# A nanobody against bacterial ribosomal protein bL17

The nanobody covers a surface of large ribosomal subunit protein bL17 where several helices meet a short loop and adjoining strands. An exposed tryptophan lies among acidic side chains, with a more basic region to one side.

Target sequence: MPRPRKGKRLGGSASHQKAILSNLTEALIWDEQITTTLTKAKVLRPYAEKIITKARRGDLHSRRLVLRHLSDLEVITKLFDEIAPRYKERPGGYTRIVKLGPRRGDNAEMAMIELV

Starting nanobody: QVQLVESGGGLVQPGGSLRLSCAASGSIFGVLSSGWYRQAPGKQRELVAHISGLGSTSYADSVKGRFTISRDNAKNTVYLQMNSLKPEDTAVYYCNERYWPGDSGGYLTGDRINSWGQGTQVTVSS

Here is the predicted structure of the unmutated complex.
Amino acid sequence: MPRPRKGKRLGGSASHQKAILSNLTEALIWDEQITTTLTKAKVLRPYAEKIITKARRGDLHSRRLVLRHLSDLEVITKLFDEIAPRYKERPGGYTRIVKLGPRRGDNAEMAMIELV
Amino acid sequence: QVQLVESGGGLVQPGGSLRLSCAASGSIFGVLSSGWYRQAPGKQRELVAHISGLGSTSYADSVKGRFTISRDNAKNTVYLQMNSLKPEDTAVYYCNERYWPGDSGGYLTGDRINSWGQGTQVTVSS
């Protein structure tokens, strides 16, 4: 199936950017460490940390709010049952970004973002 | 695409042990995480154990303390060590790898892909 592709930039619309961030957040929660560009890691950090903060509340309202951003039910279960409880004594700062330097080819600045 | 081959299933008495293996092959551009699921007759497939890219593990409550998931990155193989087996553990066990595709630059670009192995039967019976 052909998909529309601009080829000029990633995330041209707000809904497309949200889909990318939702996908990255699910990967981060499930794998707990991911590598991406530094720019994406910096955008991802506040988005993912807000979702983790919502999950710390643990009530039905917070689950409904998270479902607006994440769709994978197993990821959501891990978020609420395993990830968020790690941070119940922590008001924020659940992620760490490590700069990895430029990658070969296009010299994009790369970073690892991980749960702490 | 990642292709997965499970092995190590069989018939074992209660209290016994088995080690399942899941060998992965194929090219990966993106993030890969691994899990073991099981499905007993007439039941839905359930997640048994998961290992993240950092090596962080999680387990279903029914298997905690008895099962251990591990990974050998040099062999691209994920293991499930099953100790103190019970008849309730009887099921087909499936290896799963969740893959978030990325471009050659490391950007995650696609929807999550689940790759599944063929399954291996574990039967715990006296």
């Amino acid at each position: 199936m052909p998909r529309p592709r601009k080829g000029k930039r990633l995330g041209g619309s707000a809904s497309h950017q949200k889909a990318i961030l939702s996908n990255l957040t699910e990967a981060l929660i499930w794998d707990e460490q991911i590598t991406t560009t530094l720019t994406k890691a910096k955008v991802l950090r506040p988005y993912a940390e807000k979702i983790i903060t919502k999950a710390r509340r643990g009530d039905l309202h917070s689950r409904r709010l998270v479902l607006r951003h994440l769709s994978d039910l197993e990821v959501i279960t891990k978020l609420f049952d395993e990830i968020a409880p790690r941070y119940k004594e922590r008001p924020g700062g659940y992620t760490r970004i490590v700069k990895l330097g430029p990658r070969r080819g296009d010299n994009a600045e790369m970073a690892m973002i991980e749960l702490v | 695409q990642v292709q997965l081959v499970e092995s190590g299933g069989g018939l074992v008495q209660p209290g016994g042990s088995l080690r399942l293996s899941c060998a992965a092959s194929g090219s990966i551009f993106g993030v890969l995480s691994s899990g073991w699921y099981r499905q007993a007759p007439g039941k839905q497939r359930e997640l048994v154990a998961h290992i993240s890219g950092l090596g962080s593990t999680s387990y279903a409550d029914s298997v905690k303390g008895r099962f251990t998931i591990s990974r050998d990155n040099a062999k691209n193989t994920v293991y499930l060590q099953m100790n103190s087996l019970k008849p309730e553990d009887t099921a087909v066990y499936y290896c799963n790898e969740r893959y978030w595709p990325g471009d050659s630059g490391g950007y995650l670009t696609g929807d999550r892909i689940n790759s599944w192995g063929q399954g291996t039967q574990v039967t715990v019976s006296s």

All structures and binding effects described here are computed rather than measured. Numbering runs sequentially along each chain and follows no antibody scheme. Target residues are always labelled as such; all others belong to the binder. Each design is made from, and compared with, the best one so far, called the baseline.

## CDR2 and the acidic patch

With Leu54 to Lys in CDR2, predicted binding surpasses that of the starting design. The leucine rests against target Glu32 and Gln33. Lysine keeps those contacts and adds a salt bridge to target Glu114 and a hydrogen bond to the backbone of target Leu115. Its long stem probably stands in for leucine while its charge suits the acidic surroundings. This design becomes the baseline.

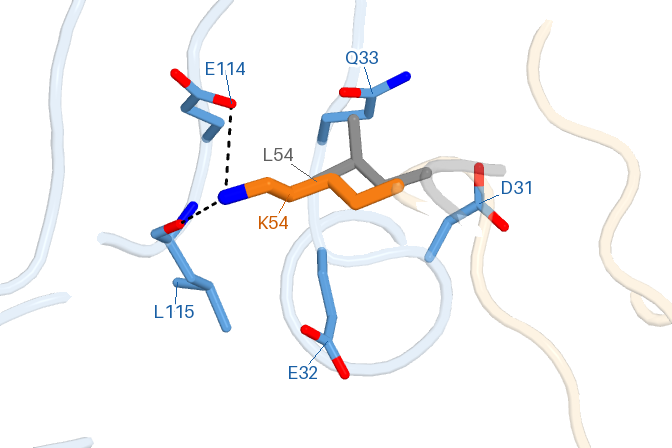
Leu54 to Lys beside target Glu32, Gln33, Glu114 and Leu115, with the old side chain gray, the new one orange and target residues blue. In every panel, a dashed line is a polar contact in that particular model; the description keeps to bonds found in a majority of the models.

Following Gly53 to Lys, Lys54 to Asp and Ser58 to Lys in CDR2, with Arg98 to Ile in CDR3, computed affinity turns out far lower. No reliable binding arrangement emerges. In the baseline, Gly53 bonds backbone to backbone with target Asp31, Ser58 hydrogen-bonds to target Glu82, and Arg98 forms salt bridges with target Asp72 and Glu74. Losing the positive charges at 54 and 98 may matter, but no swap is isolated.

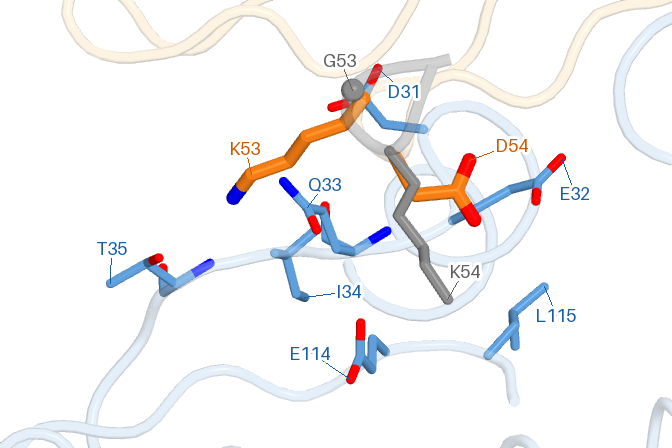
Lys54 to Asp and Gly53 to Lys, overlaid on the baseline pose, near target Asp31, Glu32 and Glu114.

As a result of Ser56 to Lys in CDR2 and Arg98 to Ile, Gly105 to Pro and Leu108 to Gly in CDR3, much predicted affinity is lost. The swaps remove the Ser56 hydroxyl that bonds to target Glu32, the charge of Arg98, and the Leu108 side chain that meets target Leu24. The new complex is too uncertain to show which matters most.

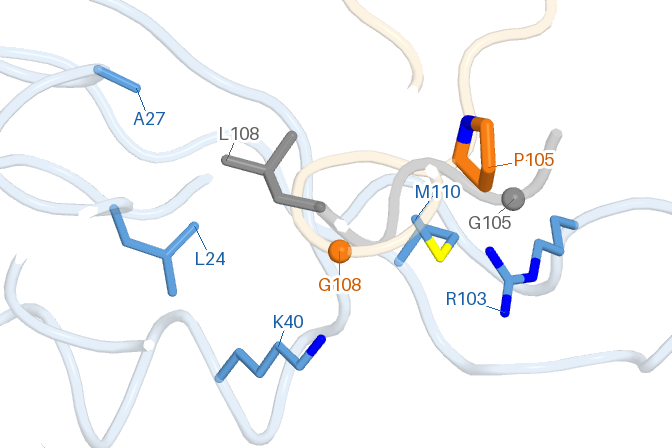
Gly105 to Pro and Leu108 to Gly with target Leu24, Lys40, Arg103 and Met110.

With His50 to Tyr in CDR2, modelled engagement of the target wanes. Histidine lies against target Trp30 and Lys78 and hydrogen-bonds to both. Tyrosine still touches target Lys78 and bonds to target Glu82, but gives up the tryptophan, suggesting that the larger ring fits this spot less well.

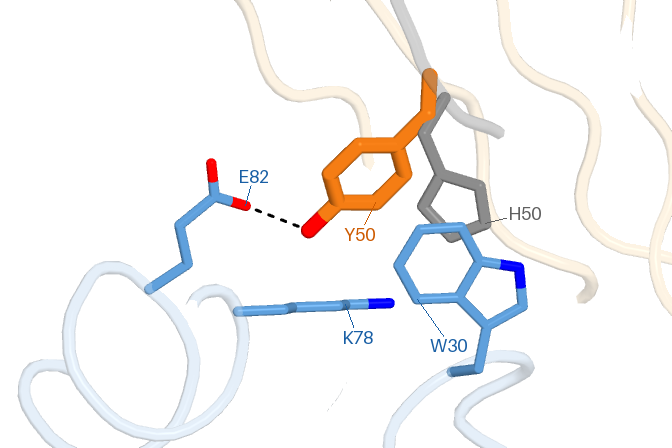
His50 to Tyr among target Trp30, Lys78 and Glu82.

For Val31 to Ile in CDR1, Ser52 to Asp and Ser58 to Gly in CDR2, and Asn114 to Gly in CDR3, the prediction is greatly weakened binding. The nanobody cannot be placed with confidence. In the baseline, Val31 touches target Asp31 and Ile34, Ser52 sits against target Asp31 and Glu32, and Asn114 has no lasting contact. Repulsion of Asp52 and loss of the Ser58 hydrogen bond are plausible causes that cannot be separated here.

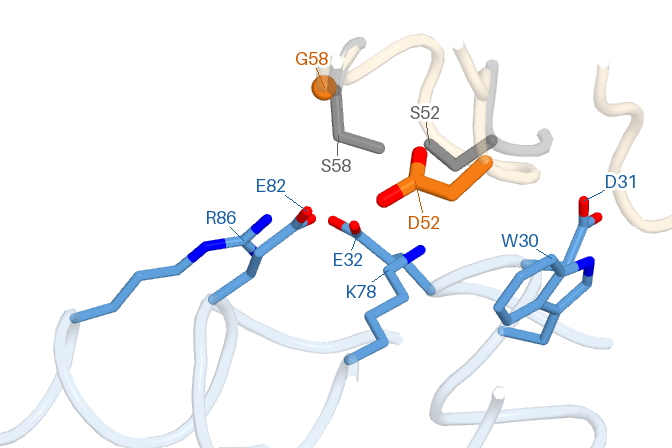
Ser52 to Asp and Ser58 to Gly, overlaid on the baseline pose, near target Asp31, Glu32 and Glu82.

## CDR3 and the centre of the interface

Leu108 to Asp in CDR3 is predicted to be roughly neutral for binding. Contact with target Leu24 gives way to a salt bridge with target Lys40, while the pose shifts and Val31 loses its packing. Gains and losses may cancel, and the swap is not kept.

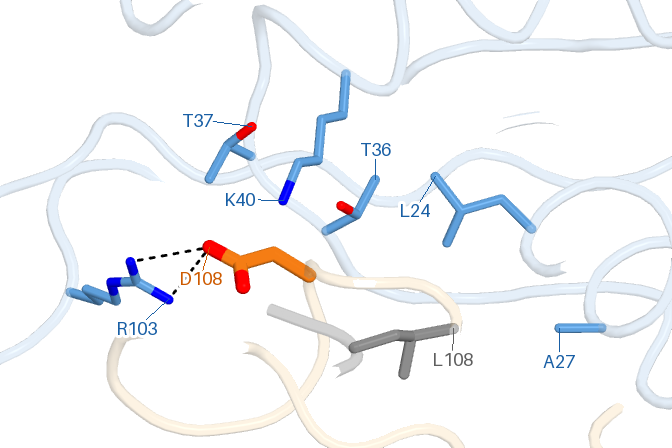
Leu108 to Asp with target Leu24, Ala27 and Lys40.

Predicted binding by the Ser52 to Leu design trails far behind the baseline, and no dependable pose is found. The small CDR2 serine nestles against target Asp31 and Glu32, where a bulky nonpolar side chain probably lacks both room and suitable partners.

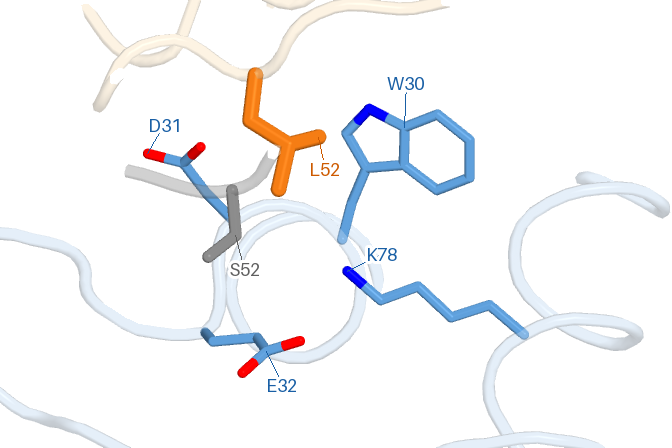
Ser52 to Leu beside target Trp30, Asp31, Glu32 and Lys78.

Following Gly106 to Pro in CDR3, computed affinity is essentially unchanged. Glycine grazes target Thr35, Thr36, Arg103 and Met110, whereas proline holds no contact. In the shifted pose, Asp103 pairs with target Lys40 but Val31 loses its packing, apparently an even trade. The baseline stays.

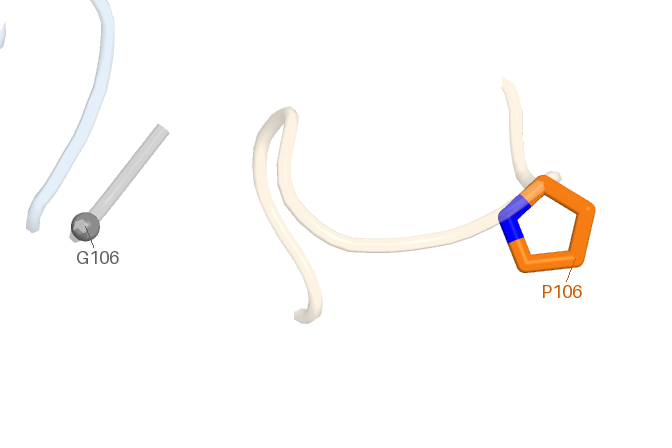
Gly106 to Pro, with the earlier binder overlaid on the new pose and no target residue close enough to draw.

Predicted affinity is lost as a result of Ser33 to Val in CDR1, Ser56 to Leu in CDR2, and Gly105 to Met and Gly110 to Met in CDR3. Ser33 hydrogen-bonds to target Trp30 and Asp31, and Ser56 to target Glu32, while the glycines only brush the surface. Removing the hydroxyls may contribute, though the new pose is unresolved and the swaps come together.

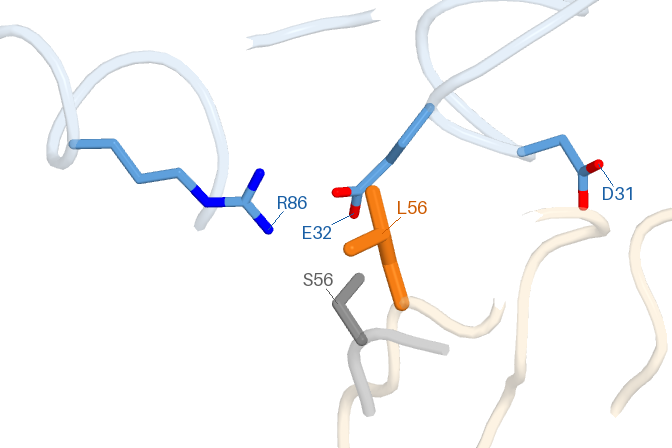
Ser56 to Leu, overlaid on the baseline pose, near target Asp31, Glu32 and Arg86.

With Gly105 to Val alone, modelled engagement persists about unchanged. Like glycine, valine skims target Arg103 and Met110, and it also just reaches target Asp106. Such glancing contact seems to add little, and the swap is dropped.

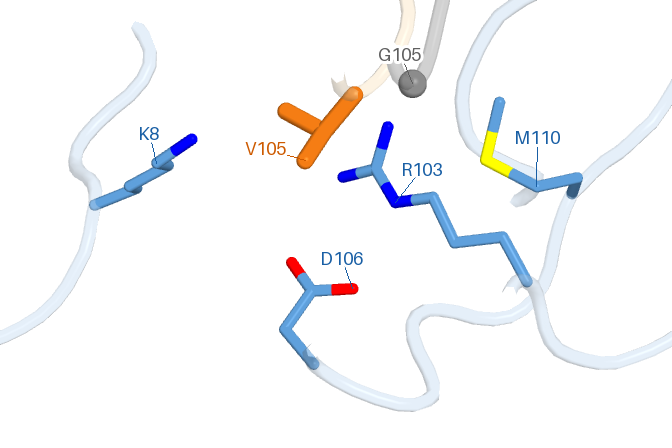
Gly105 to Val with target Lys8, Arg103, Asp106 and Met110.

For Arg98 to Glu, the prediction is much weaker binding than the baseline, with no trustworthy pose. Arginine lies against target Trp30 and pairs with target Asp72 and Glu74. Reversing its charge likely turns that attraction into repulsion.

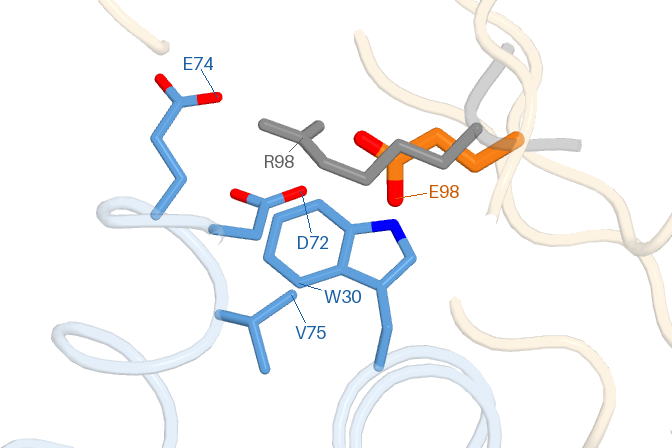
Arg98 to Glu, overlaid on the baseline pose, near target Trp30, Asp72 and Glu74.

Together, His50 to Met and Gly53 to Arg in CDR2 with Trp100 to Ile and Gly106 to Leu in CDR3 are predicted to be highly detrimental. The broad ring of Trp100 covers target Asn23, Glu26, Ala27 and Trp30, an area isoleucine is unlikely to match. The hydrogen bonds of His50 and Gly53 are also at risk, and the uncertain complex does not single out a cause.

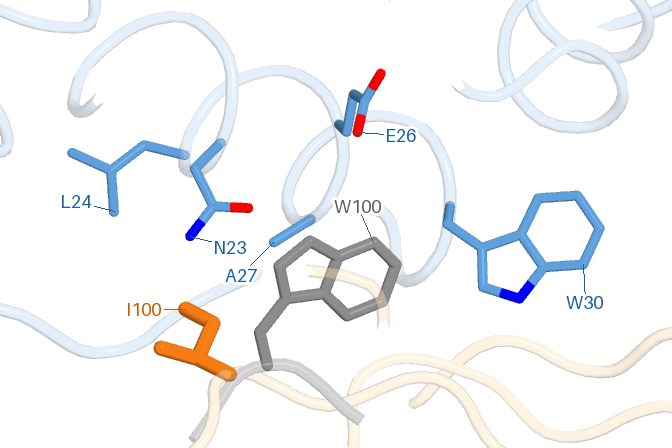
Trp100 to Ile, overlaid on the baseline pose, near target Asn23, Glu26, Ala27 and Trp30.

## CDR1 and the CDR3 rim

With Val31 to Ile in CDR1, Ser58 to Thr in CDR2, and Thr109 to Asp and Arg112 to Pro in CDR3, predicted binding surpasses the baseline. The pose shifts, and position 109, previously without a steady partner, forms a salt bridge with target Lys40. Thr58 keeps the hydrogen bond to target Glu82 and adds packing against it. Pro112 gives up arginine's salt bridges to target Glu26 and Asp72 and rests on target Ala27, while Ile31 only grazes target Gln33. No swap can take sole credit, and all four enter the baseline.

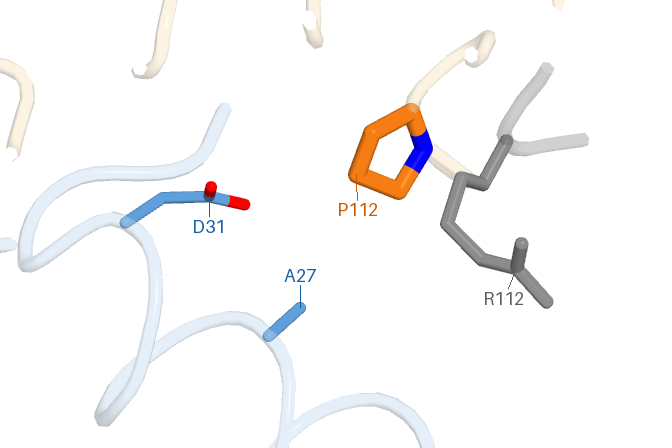
Arg112 to Pro near target Ala27 and Asp31, with the earlier binder overlaid on the new pose.

Following Leu32 to Arg in CDR1, computed affinity turns out far higher. Leucine touches target Asp31 and Gln33, yet arginine has no persistent partner, so its own contacts do not explain the gain. The pose shifts, bringing Ile31 and Lys54 against target Gln33 and Trp100 against target Ala27. The benefit may be indirect, perhaps helped by positive charge near an acidic surface. This design becomes the baseline.

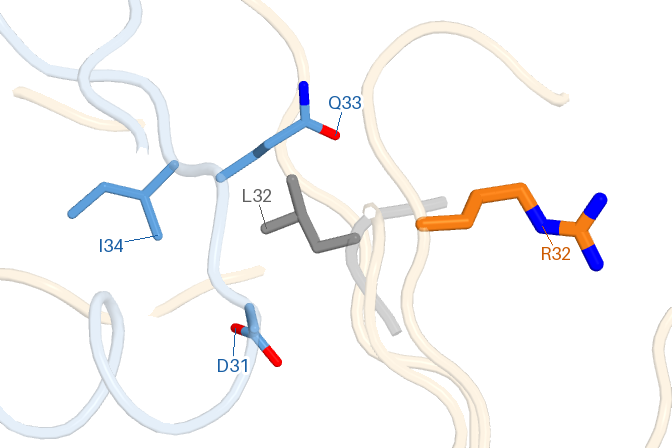
Leu32 to Arg with target Asp31, Gln33 and Ile34.

As a result of Gly105 to Ser in CDR3, a large amount of predicted affinity is lost. Glycine now has no steady contact, and serine merely brushes target Arg103. The pose moves, however, and framework Leu47 loses its packing and His50 its hydrogen bond with target Trp30. Since valine is tolerated here in an earlier baseline, the cost probably reflects this particular pose more than a general need for glycine.

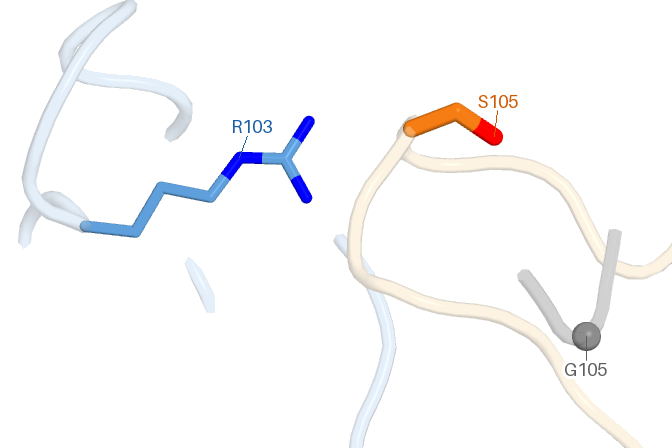
Gly105 to Ser near target Arg103, with the earlier binder overlaid on the new pose.

With Ser104 to Pro in CDR3, modelled engagement wanes sharply. Proline meets target Met110 where serine has no stable contact, and Arg98 leaves target Asp31 for target Asp72 and Glu74. Meanwhile Leu47 comes away from target Trp30 and Glu74. A stiffer loop may push the nanobody into a less favorable position despite the new contacts.

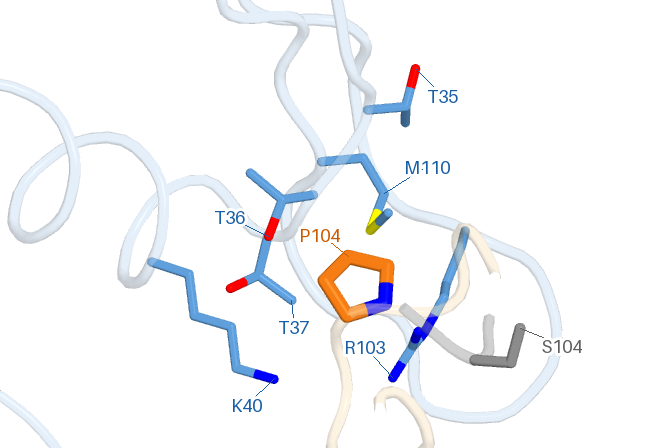
Ser104 to Pro near target Thr35, Arg103 and Met110, with the earlier binder overlaid on the new pose.

For Leu108 to Asp on the current baseline, the prediction is about unchanged binding. Neither side chain holds a target contact in this pose, which fits the lack of effect. Leucine stays.

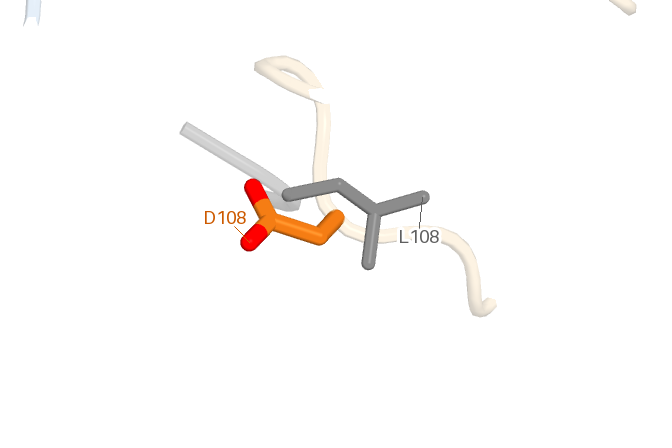
Leu108 to Asp, with no target residue close enough to draw.

Phe29 to Tyr in CDR1 is predicted to be detrimental to binding. Neither ring steadily touches the target, so direct contacts offer no explanation. Ile31 and Leu47 lose their packing while framework Tyr37 engages target Glu74, suggesting an indirect effect.

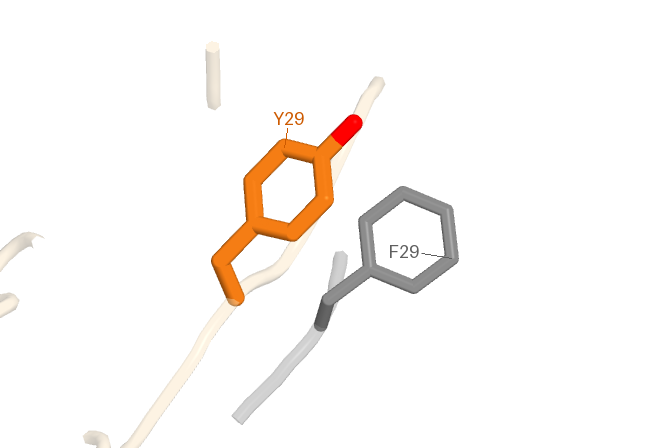
Phe29 to Tyr, with the earlier binder overlaid on the new pose and no target residue close enough to draw.

## The whole interface

The best design carries Val31 to Ile, Leu32 to Arg, Leu54 to Lys, Ser58 to Thr, Thr109 to Asp and Arg112 to Pro. It is predicted to bind far better than the starting nanobody, and its interface is modelled with confidence.

Final nanobody: QVQLVESGGGLVQPGGSLRLSCAASGSIFGIRSSGWYRQAPGKQRELVAHISGKGSTTYADSVKGRFTISRDNAKNTVYLQMNSLKPEDTAVYYCNERYWPGDSGGYLDGDPINSWGQGTQVTVSS

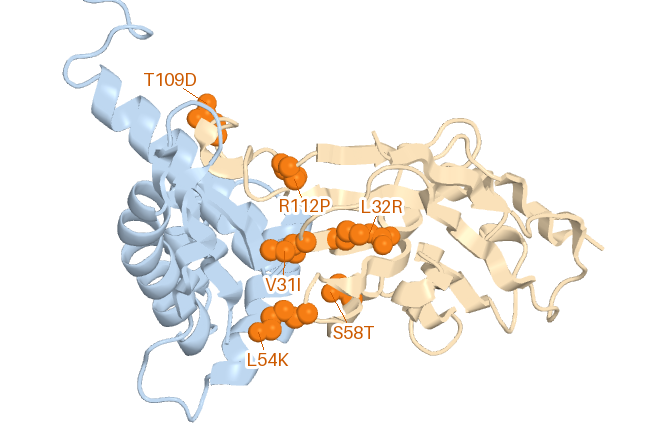
The final complex, with the target pale blue, the binder pale orange and side chains that differ from the start as orange spheres.

The predictions favor a binder that surrounds target Trp30, using Leu47, His50 and Arg98, and meets the nearby acidic residues with positive or small polar side chains. Lys54 pairs with target Glu114 and Arg98 with target Asp31, while Arg32 helps without a steady contact. Ser33, Ser56, Thr58 and the Gly53 backbone supply hydrogen bonds, and compact Ser52 fits against target Glu32. Trp100 provides a broad aromatic surface over target Ala27 and Ile34. Asp109 complements target Lys40, although its benefit is seen only in combination.

The predictions disfavor negative charge at binder position 98, a bulky nonpolar residue at 52, and tyrosine at 50 or 29. They also argue against Pro104 and Ser105 in the final pose, where even loop positions with little target contact can disturb the packing around target Trp30.